# An antibody Fv against a HicB family antitoxin

The starting design is an antibody Fv that sits across a helix and neighbouring strands of its target, a type II toxin-antitoxin system HicB family antitoxin from Methylophilus sp. 13. All structures and binding effects here are computed, not measured.

Target sequence: MKNVEFTIEKCCDTKQYVGIIPGISGAHSQGDSIKSLLDNLKEVCELLDVKDVLLTGQYEGAAYKMTL

Starting design: VH: EVQLVESGPALVKPTQTLTLTCSFSGFSPSTDDIDASWIRQPPGKALEWLALIFASRYWEYITYSSSLKTRLTISKDTSKSQVVLTMTNMDPVDTATYYCARVDFDKYSGAESLDLWGRGTLVTVSS VL: QPVLTQPPSASGTPGQRVTISCSGSSSKVRNAKMSWYQQVPGTAPKLLIYGNSKRHSGVPDRFSGSKSATSASLAISGLQSEDEADYYCAAWVESPPVSVVFGGGTKLTVL

Predicted structure:
Amino acid sequence: MKNVEFTIEKCCDTKQYVGIIPGISGAHSQGDSIKSLLDNLKEVCELLDVKDVLLTGQYEGAAYKMTL
Amino acid sequence: EVQLVESGPALVKPTQTLTLTCSFSGFSPSTDDIDASWIRQPPGKALEWLALIFASRYWEYITYSSSLKTRLTISKDTSKSQVVLTMTNMDPVDTATYYCARVDFDKYSGAESLDLWGRGTLVTVSS
Amino acid sequence: QPVLTQPPSASGTPGQRVTISCSGSSSKVRNAKMSWYQQVPGTAPKLLIYGNSKRHSGVPDRFSGSKSATSASLAISGLQSEDEADYYCAAWVESPPVSVVFGGGTKLTVL
Repeated sequence: MKNVEFTIEKCCDTKQYVGIIPGISGAHSQGDSIKSLLDNLKEVCELLDVKDVLLTGQYEGAAYKMTL
Repeated sequence: EVQLVESGPALVKPTQTLTLTCSFSGFSPSTDDIDASWIRQPPGKALEWLALIFASRYWEYITYSSSLKTRLTISKDTSKSQVVLTMTNMDPVDTATYYCARVDFDKYSGAESLDLWGRGTLVTVSS
Repeated sequence: QPVLTQPPSASGTPGQRVTISCSGSSSKVRNAKMSWYQQVPGTAPKLLIYGNSKRHSGVPDRFSGSKSATSASLAISGLQSEDEADYYCAAWVESPPVSVVFGGGTKLTVL
């Protein structure tokens, strides 16, 4: 299982959360909430056939992960 | 009906690690979807938020109070419908009633709330 | 980290309208969603208001919430003796990360 970092940001213009996996082409998504973002990003990764990856992130008092 | 029950030691010595468990029971969705928070209240004082977890089968998102983040760990145990909080290096000032609460998310308004609370458990840290 | 300031106490007589303020220290509170909790002494808090102004299921409509900029207010009309409790505001700050800030609480006395 490969560990890959990903980031979550909030766009000040749209107020949407944006998730990006650097190094995997097309692996990004957005959502109105943290929960919807993570659900949508999971779905995108399934469509891209991303497997055997542990996505992790940590930023200023948050920790997050997704197992693919 | 969903209910939350906190459990853990009533008495802890200074420097020890506190472990608290929040058990969910009743007609709830799958334990894969656990949204919970821990809050404490020193006797006669205000509520203080400690941590939260949003979790599903495939992902989790965890945040901590900035002042306490180096001492706190929150996790889920989906096999037991439980959320666990640990707090390291306990001190007499950490004496408080510790509550777990369910985080509810209203998708139409985008608002979160703590819509269901456990009864709380008093933890006393000896001096 | 934002601070939410509430008056330490408030009072009223049965039938009156009472308001409890909650003032945010930071622009981060401007976009935060507010919730309000009632705590009867010796019991756990209960949700009253979420999303600035929406009542939780089962909460009487004499409880109402509002927000303007970084300030929020809880109003209780038709005050009853059972309303005597501590009241807490909370801000859901989404900068990310998502965090929660509680106010210091207001003890409401019904005279």

HC and LC denote the binder's heavy and light chains, each numbered sequentially. CDR-H2 and the adjoining framework pair with the target's backbone from Gly61 to Thr67. HC Asp35, Phe54, Tyr58, Trp59 and Tyr61 reach the target helix that runs through Ile34, Lys35 and Lys42, while HC Phe105 meets target Ser33 just before it. CDR-L3 lies against target Glu9, Lys10 and Tyr17.

Each variant is made from the template, the best design so far, and compared with it.

## CDR-H2 along the target strand

What does HC Y58N + LC V98I do to the starting design? Predicted affinity is much lower. HC Asn58 keeps the tyrosine's contact with target Lys42 and its backbone hydrogen bond to Thr67, and LC Ile98 rests on target Ile34, which valine only grazed. Elsewhere, packing is lost between HC Asp35 and target Lys35, and between LC Glu94 and target Tyr17. These modest changes hardly explain so large a drop.

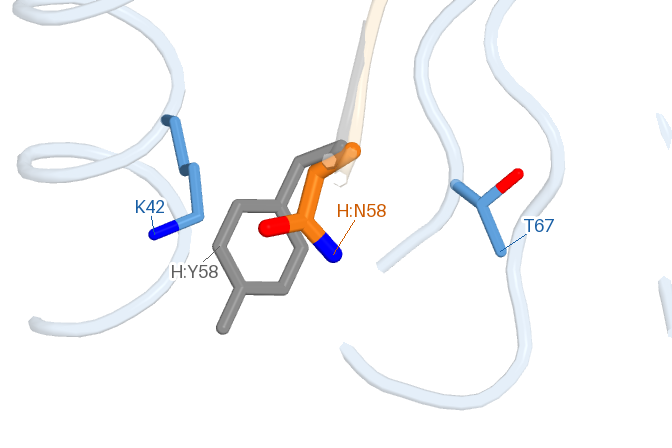
HC Y58N beside target Lys42 and Thr67, with the old side chain gray, the new one orange and target residues blue. Here and below, any dashes link polar atoms that lie close in one sampled model; only those that persist from model to model count as bonds in the text.

How does HC E60T fare, in the middle of the paired stretch? It gives far lower predicted affinity. HC Glu60 bonds to the backbone of target Lys65 and lies against that residue, whereas the threonine variant cannot be placed reliably. Threonine offers the same backbone groups, so the side chain seems to matter, perhaps for its length and its charge near the lysine.

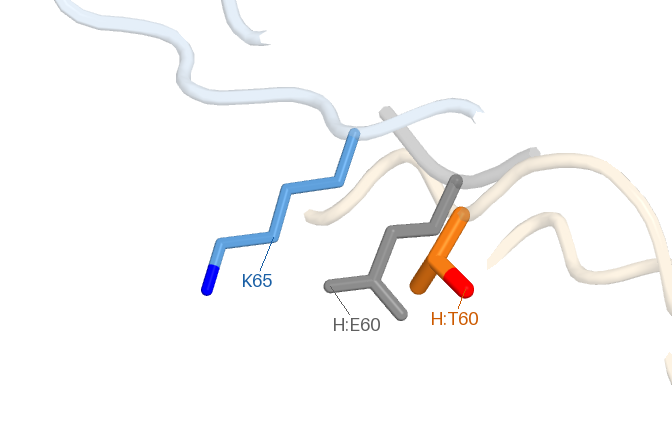
HC E60T next to target Lys65.

And next door, what of HC W59A? Predicted affinity falls steeply. The tryptophan lies among target Lys35, Leu38, Asp39 and Met66, and hydrogen-bonds to Asp39. With alanine, no dependable binding arrangement emerges, probably because a methyl group can neither span helix and strand nor donate that bond.

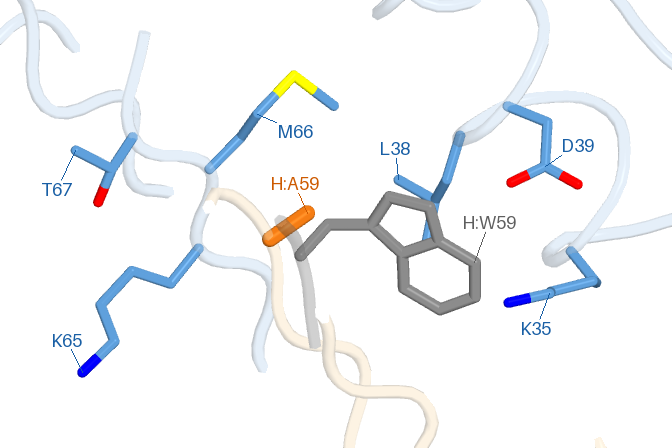
HC W59A among target Lys35, Leu38, Asp39 and Met66.

What follows from HC E60D + HC F105Y, two chemically conservative swaps? The result is a much lower predicted affinity. HC Asp60 retains the backbone bond to target Lys65 but not the packing, and HC Tyr105 makes no lasting contact where phenylalanine met target Ser33. The binder shifts, gaining contacts along target Ala63 to Lys65 while losing others on the helix, including the salt bridge from HC Asp35 to target Lys35. Either swap could be responsible.

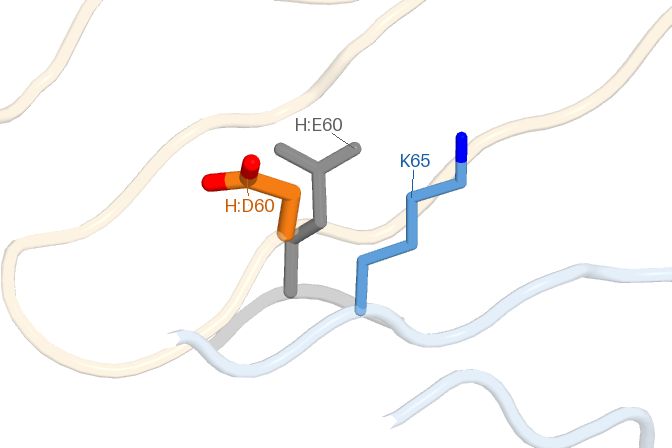
HC E60D alongside target Lys65.

Suppose two tyrosines give up their rings, as in HC Y58L + HC Y61M? Predicted affinity is far lower, and the complex has no well-defined arrangement. In the template, HC Tyr58 leans on target Lys42, while HC Tyr61 nestles among target Ile8, Ile34, Ala62 and Tyr64. A flexible methionine may fill that hydrophobic patch less well than a ring, though its effect is not isolated.

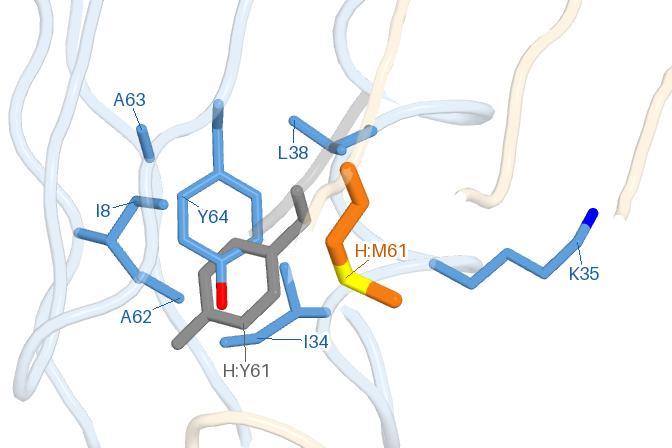
HC Y61M surrounded by target Ile8, Ile34, Ala62 and Tyr64.

Where does HC D35N + HC Y61T land? Far below the template in predicted affinity, with no trustworthy placement on the target. Asparagine lacks the charge that HC Asp35 pairs with target Lys35, and threonine is much shorter than the tyrosine reaching target Ile8 and Ile34. Both losses plausibly contribute. The starting design remains the template.

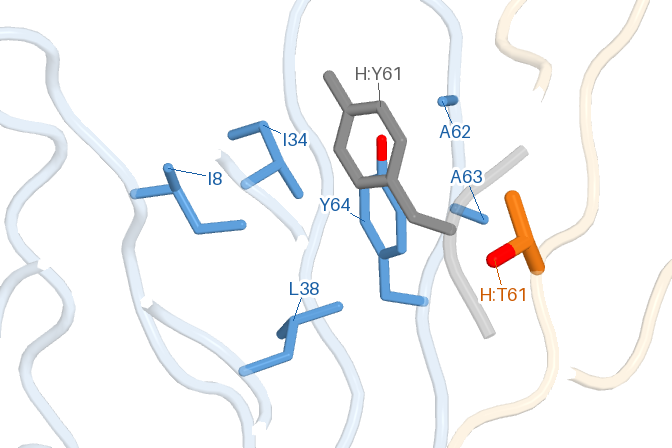
HC Y61T facing target Ile8, Ile34, Leu38 and Tyr64.

## The CDR-L3 loop

What happens when a loop proline is replaced, in LC P96A? Predicted affinity is higher, and this variant becomes the template. Proline touched target Glu9 and Lys10, while alanine touches only Glu9. Its neighbours adjust: LC Ser95 gains a backbone hydrogen bond to target Tyr17, and LC Val98 settles onto target Tyr17 and Ile34. Removing the proline ring may let the loop reseat, outweighing losses that include the salt bridge from LC Glu94 to target Lys10.

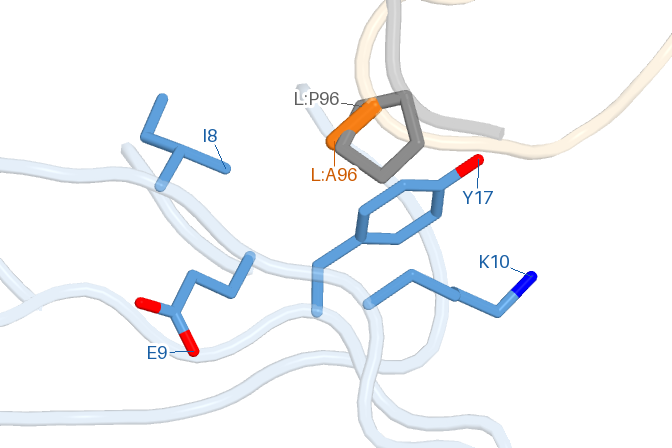
LC P96A near target Ile8, Glu9, Lys10 and Tyr17.

## The face of the target helix

How about two branched hydrophobic residues, HC W59L + LC P97I? Predicted affinity drops sharply. The template's HC Trp59 covers target Lys35, Leu38 and Met66 and bonds to Asp39, while LC Pro97 meets target Glu60 and Ala62. The variant's position is uncertain. Leucine supplies neither a broad ring nor a side-chain donor, a likely cost, although the proline swap may also count.

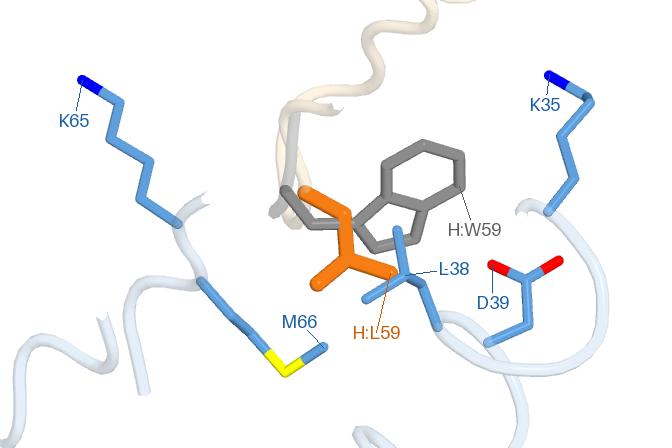
HC W59L overlaid on the template's pose, with target Lys35, Leu38, Asp39 and Met66.

What should we expect of HC W59I + HC F105S? Its predicted affinity is much lower, and no clear binding mode appears. Both original rings lay against target Lys35. Smaller side chains presumably leave the lysine's hydrocarbon stem less covered, and isoleucine cannot take over the hydrogen bond to target Asp39.

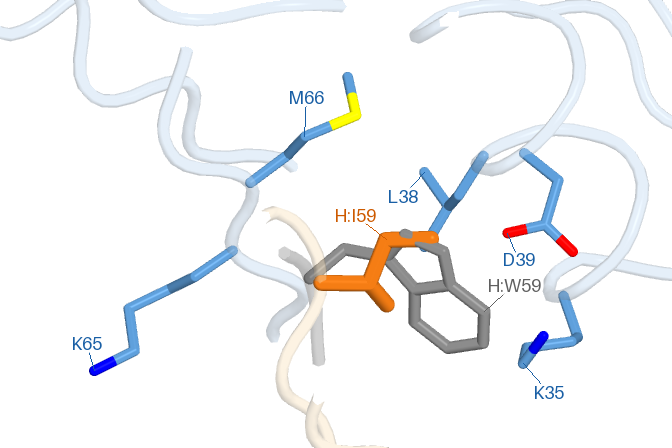
HC W59I opposite target Lys35, Leu38, Asp39 and Met66.

Which way does HC Y58D + HC F105Y move things? Toward far lower predicted affinity. HC Tyr58 touched target Lys42, and HC Phe105 touched target Lys35. An aspartate could pair with Lys42, but the variant is too poorly placed to show whether it does, and the two swaps cannot be separated.

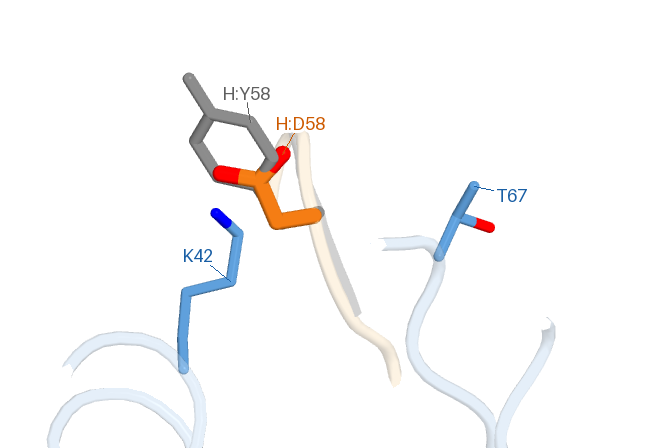
HC Y58D superimposed on the template's pose, beside target Lys42 and Thr67.

What if one aromatic residue replaces another, in HC W59Y? Predicted affinity is much lower. Tyrosine still reaches target Leu38 and Met66, and hydrogen-bonds to both Lys35 and Asp39, but it loses the tryptophan's packing against Lys35. Despite gains such as a salt bridge from HC Glu60 to target Lys65, HC Phe54 leaves target Ile34, HC Tyr61 leaves target Ile8, and HC Tyr64 loses its backbone bond to target Gly61. The size and shape of tryptophan appear to matter beyond its hydrogen bond.

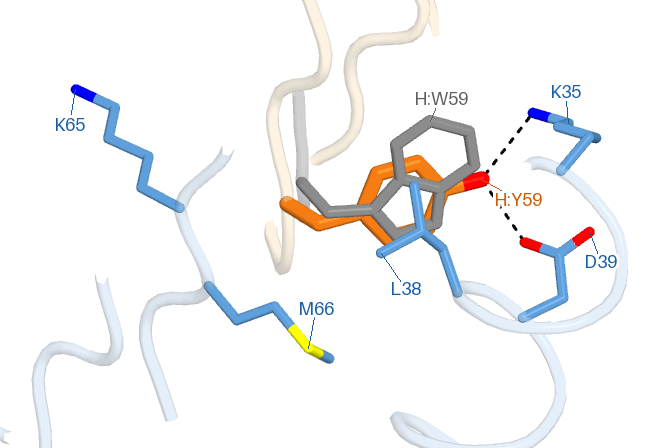
HC W59Y amid target Lys35, Leu38, Asp39, Lys65 and Met66.

## Around target Tyr17 and Lys65

What comes of LC E94L + LC V98Y? A far lower predicted affinity, with no settled structure for the complex. LC Glu94 hydrogen-bonded to target Lys10 and Tyr17, and LC Val98 fitted against target Tyr17 and Ile34. Leucine removes a polar partner and tyrosine may crowd the valine's space, but both explanations are conjecture.

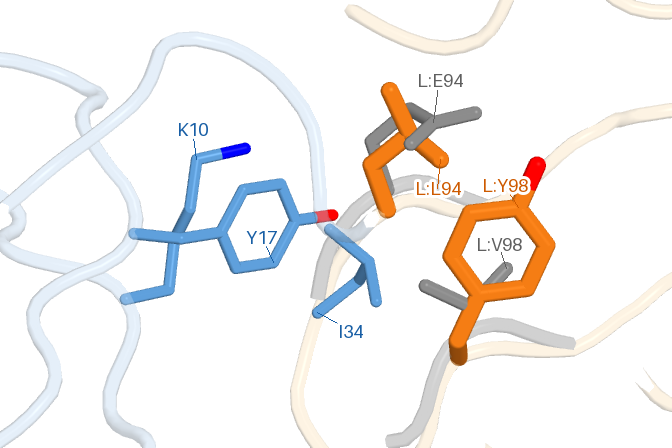
LC E94L + LC V98Y laid over the template's pose, with target Lys10, Tyr17 and Ile34.

How does the design respond to HC E60W + LC V98I? Predicted affinity is again much lower, and the new contacts cannot be read reliably. Tryptophan puts an uncharged bulky ring where glutamate lay along target Lys65, and isoleucine enlarges the residue beside target Tyr17 and Ile34. The result fits a preference for HC Glu60, though LC V98I has also appeared in an earlier losing variant.

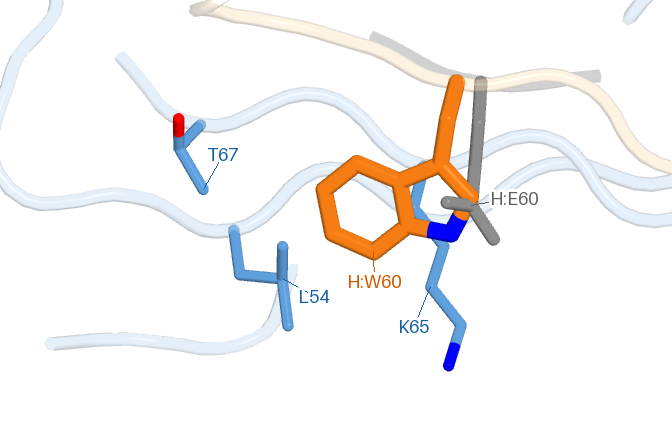
HC E60W with target Leu54, Lys65 and Thr67.

What is the effect of HC F105H + LC S95G? Predicted affinity ends up far lower, without a convincing fit to the target. Histidine is more polar than the phenylalanine that rested on target Lys35. Glycine could in principle keep a backbone bond like that from LC Ser95 to target Tyr17, but may loosen the loop. The contacts do not settle the cause.

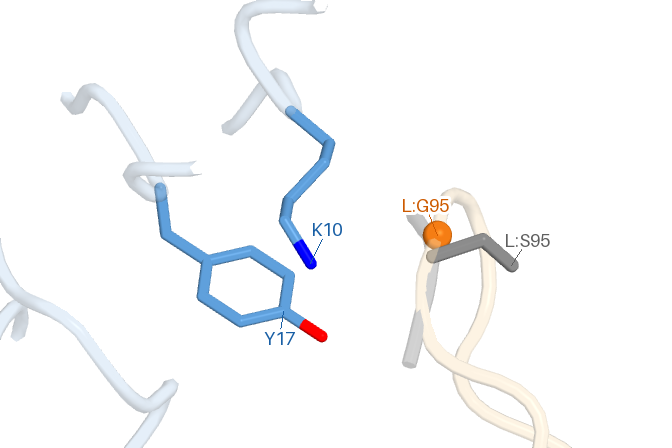
LC S95G placed on the template's pose, near target Lys10 and Tyr17.

## Target Lys35 and Lys42

In CDR-H1, what does HC D33Q + HC D35G bring? Much lower predicted affinity, and an unresolved binding position. HC Asp33 has no persistent target contact in the template, but HC Asp35 forms a salt bridge with target Lys35. Stripping both negative charges probably deprives that lysine of a favorable partner.

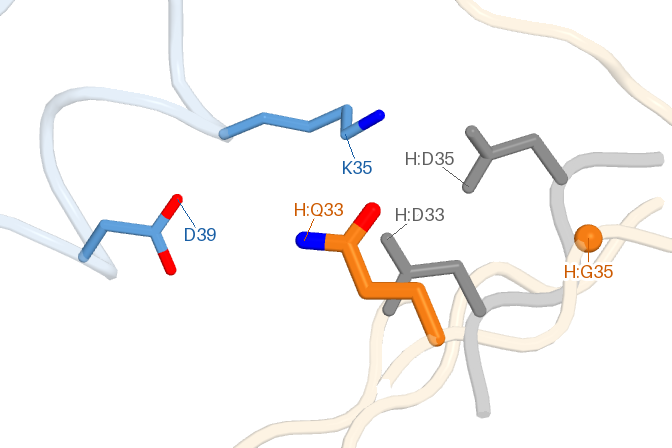
HC D33Q + HC D35G near target Lys35 and Asp39.

Back in CDR-H2, how does HC F54L + HC Y58D compare? Its predicted affinity is higher, and both swaps join LC P96A in the template. HC Asp58 adds a salt bridge to target Lys42 while preserving the packing there and the backbone bond to Thr67. HC Leu54 keeps the phenylalanine's contact with target Ile34 but not Lys35. Salt bridges also form from HC Asp33 to target Lys35 and from LC Glu94 to target Lys10, although hydrogen bonds to target Gly61 and Tyr17 are lost.

Better charge pairing is a plausible reason. Yet the same HC Y58D fared poorly alongside HC F105Y, so the accompanying swap matters and aspartate cannot take sole credit.

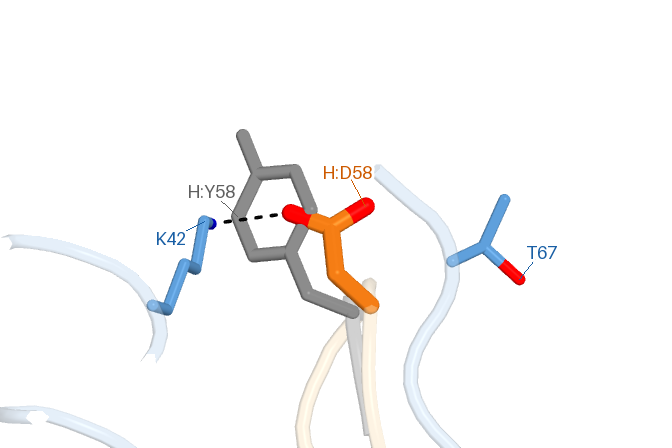
HC Y58D against target Lys42 and Thr67.

## Target Ser33 and the strands beside CDR-L3

What about HC F105Q + LC A96L, making one site more polar and the other more hydrophobic? Predicted affinity is higher, and both swaps are kept. HC Gln105 hydrogen-bonds to target Ser33, replacing the ring's contacts with Ser33 and Lys35. Where alanine reached only target Glu9, LC Leu96 spreads across target Ile8, Glu9, Lys10, Tyr17 and Tyr59. HC Asp35 and Leu54 also close in on target Lys35, while LC Pro97 leaves target Ala62. Leucine probably fills space left open by alanine, and an amide suits a serine hydroxyl, but their separate contributions are unknown.

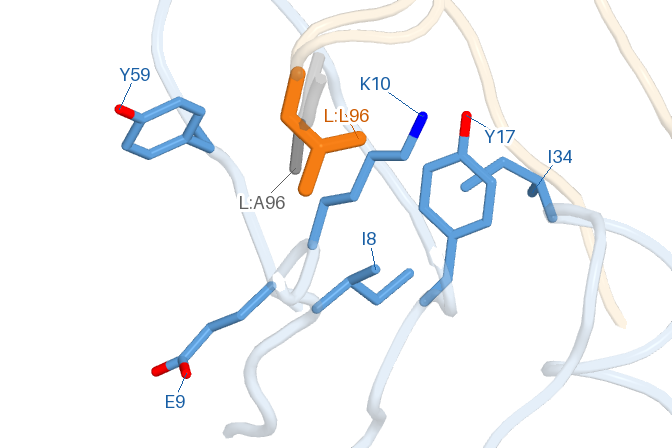
LC A96L among target Ile8, Glu9, Lys10, Tyr17 and Tyr59.

## The whole interface

The best design overall carries HC F54L + HC Y58D + HC F105Q + LC P96L, the last reached by way of alanine. Its predicted affinity is far higher than the starting design's, and its interface is modelled with confidence.

Final design: VH: EVQLVESGPALVKPTQTLTLTCSFSGFSPSTDDIDASWIRQPPGKALEWLALILASRDWEYITYSSSLKTRLTISKDTSKSQVVLTMTNMDPVDTATYYCARVDQDKYSGAESLDLWGRGTLVTVSS VL: QPVLTQPPSASGTPGQRVTISCSGSSSKVRNAKMSWYQQVPGTAPKLLIYGNSKRHSGVPDRFSGSKSATSASLAISGLQSEDEADYYCAAWVESLPVSVVFGGGTKLTVL

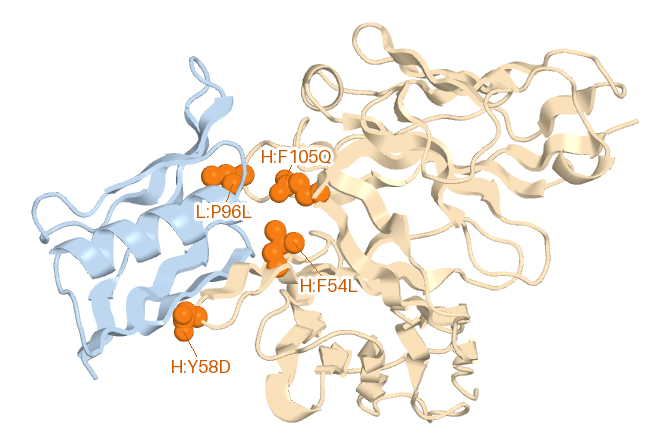
The final complex, with the target pale blue, the binder pale orange and side chains that differ from the start as orange spheres.

So what does this target want from a binder? The predictions favor backbone pairing along target Ala63 to Thr67, with tryptophan at HC 59 spanning helix and strand, and glutamate at HC 60 beside target Lys65. Single swaps support those two side chains most directly. Tyrosine at HC 61, in the hydrophobic patch around target Ile8 and Ile34, is supported only by paired swaps.

Around that core, they favor acidic partners for the target's lysines: HC Asp33 and Asp35 for Lys35, HC Asp58 for Lys42, and LC Glu94 for Lys10. The preferred combination also has HC Leu54 and LC Val98 against target Ile34, a leucine at LC 96 reaching target Tyr17 and Tyr59, and a hydrogen-bonding glutamine at HC 105 by target Ser33.

The predictions argue against shrinking HC Trp59, even to tyrosine, or replacing HC Glu60. More tentatively, they disfavor neutralizing HC Asp35, removing the ring at HC 61, placing tyrosine at HC 105 or enlarging LC Val98.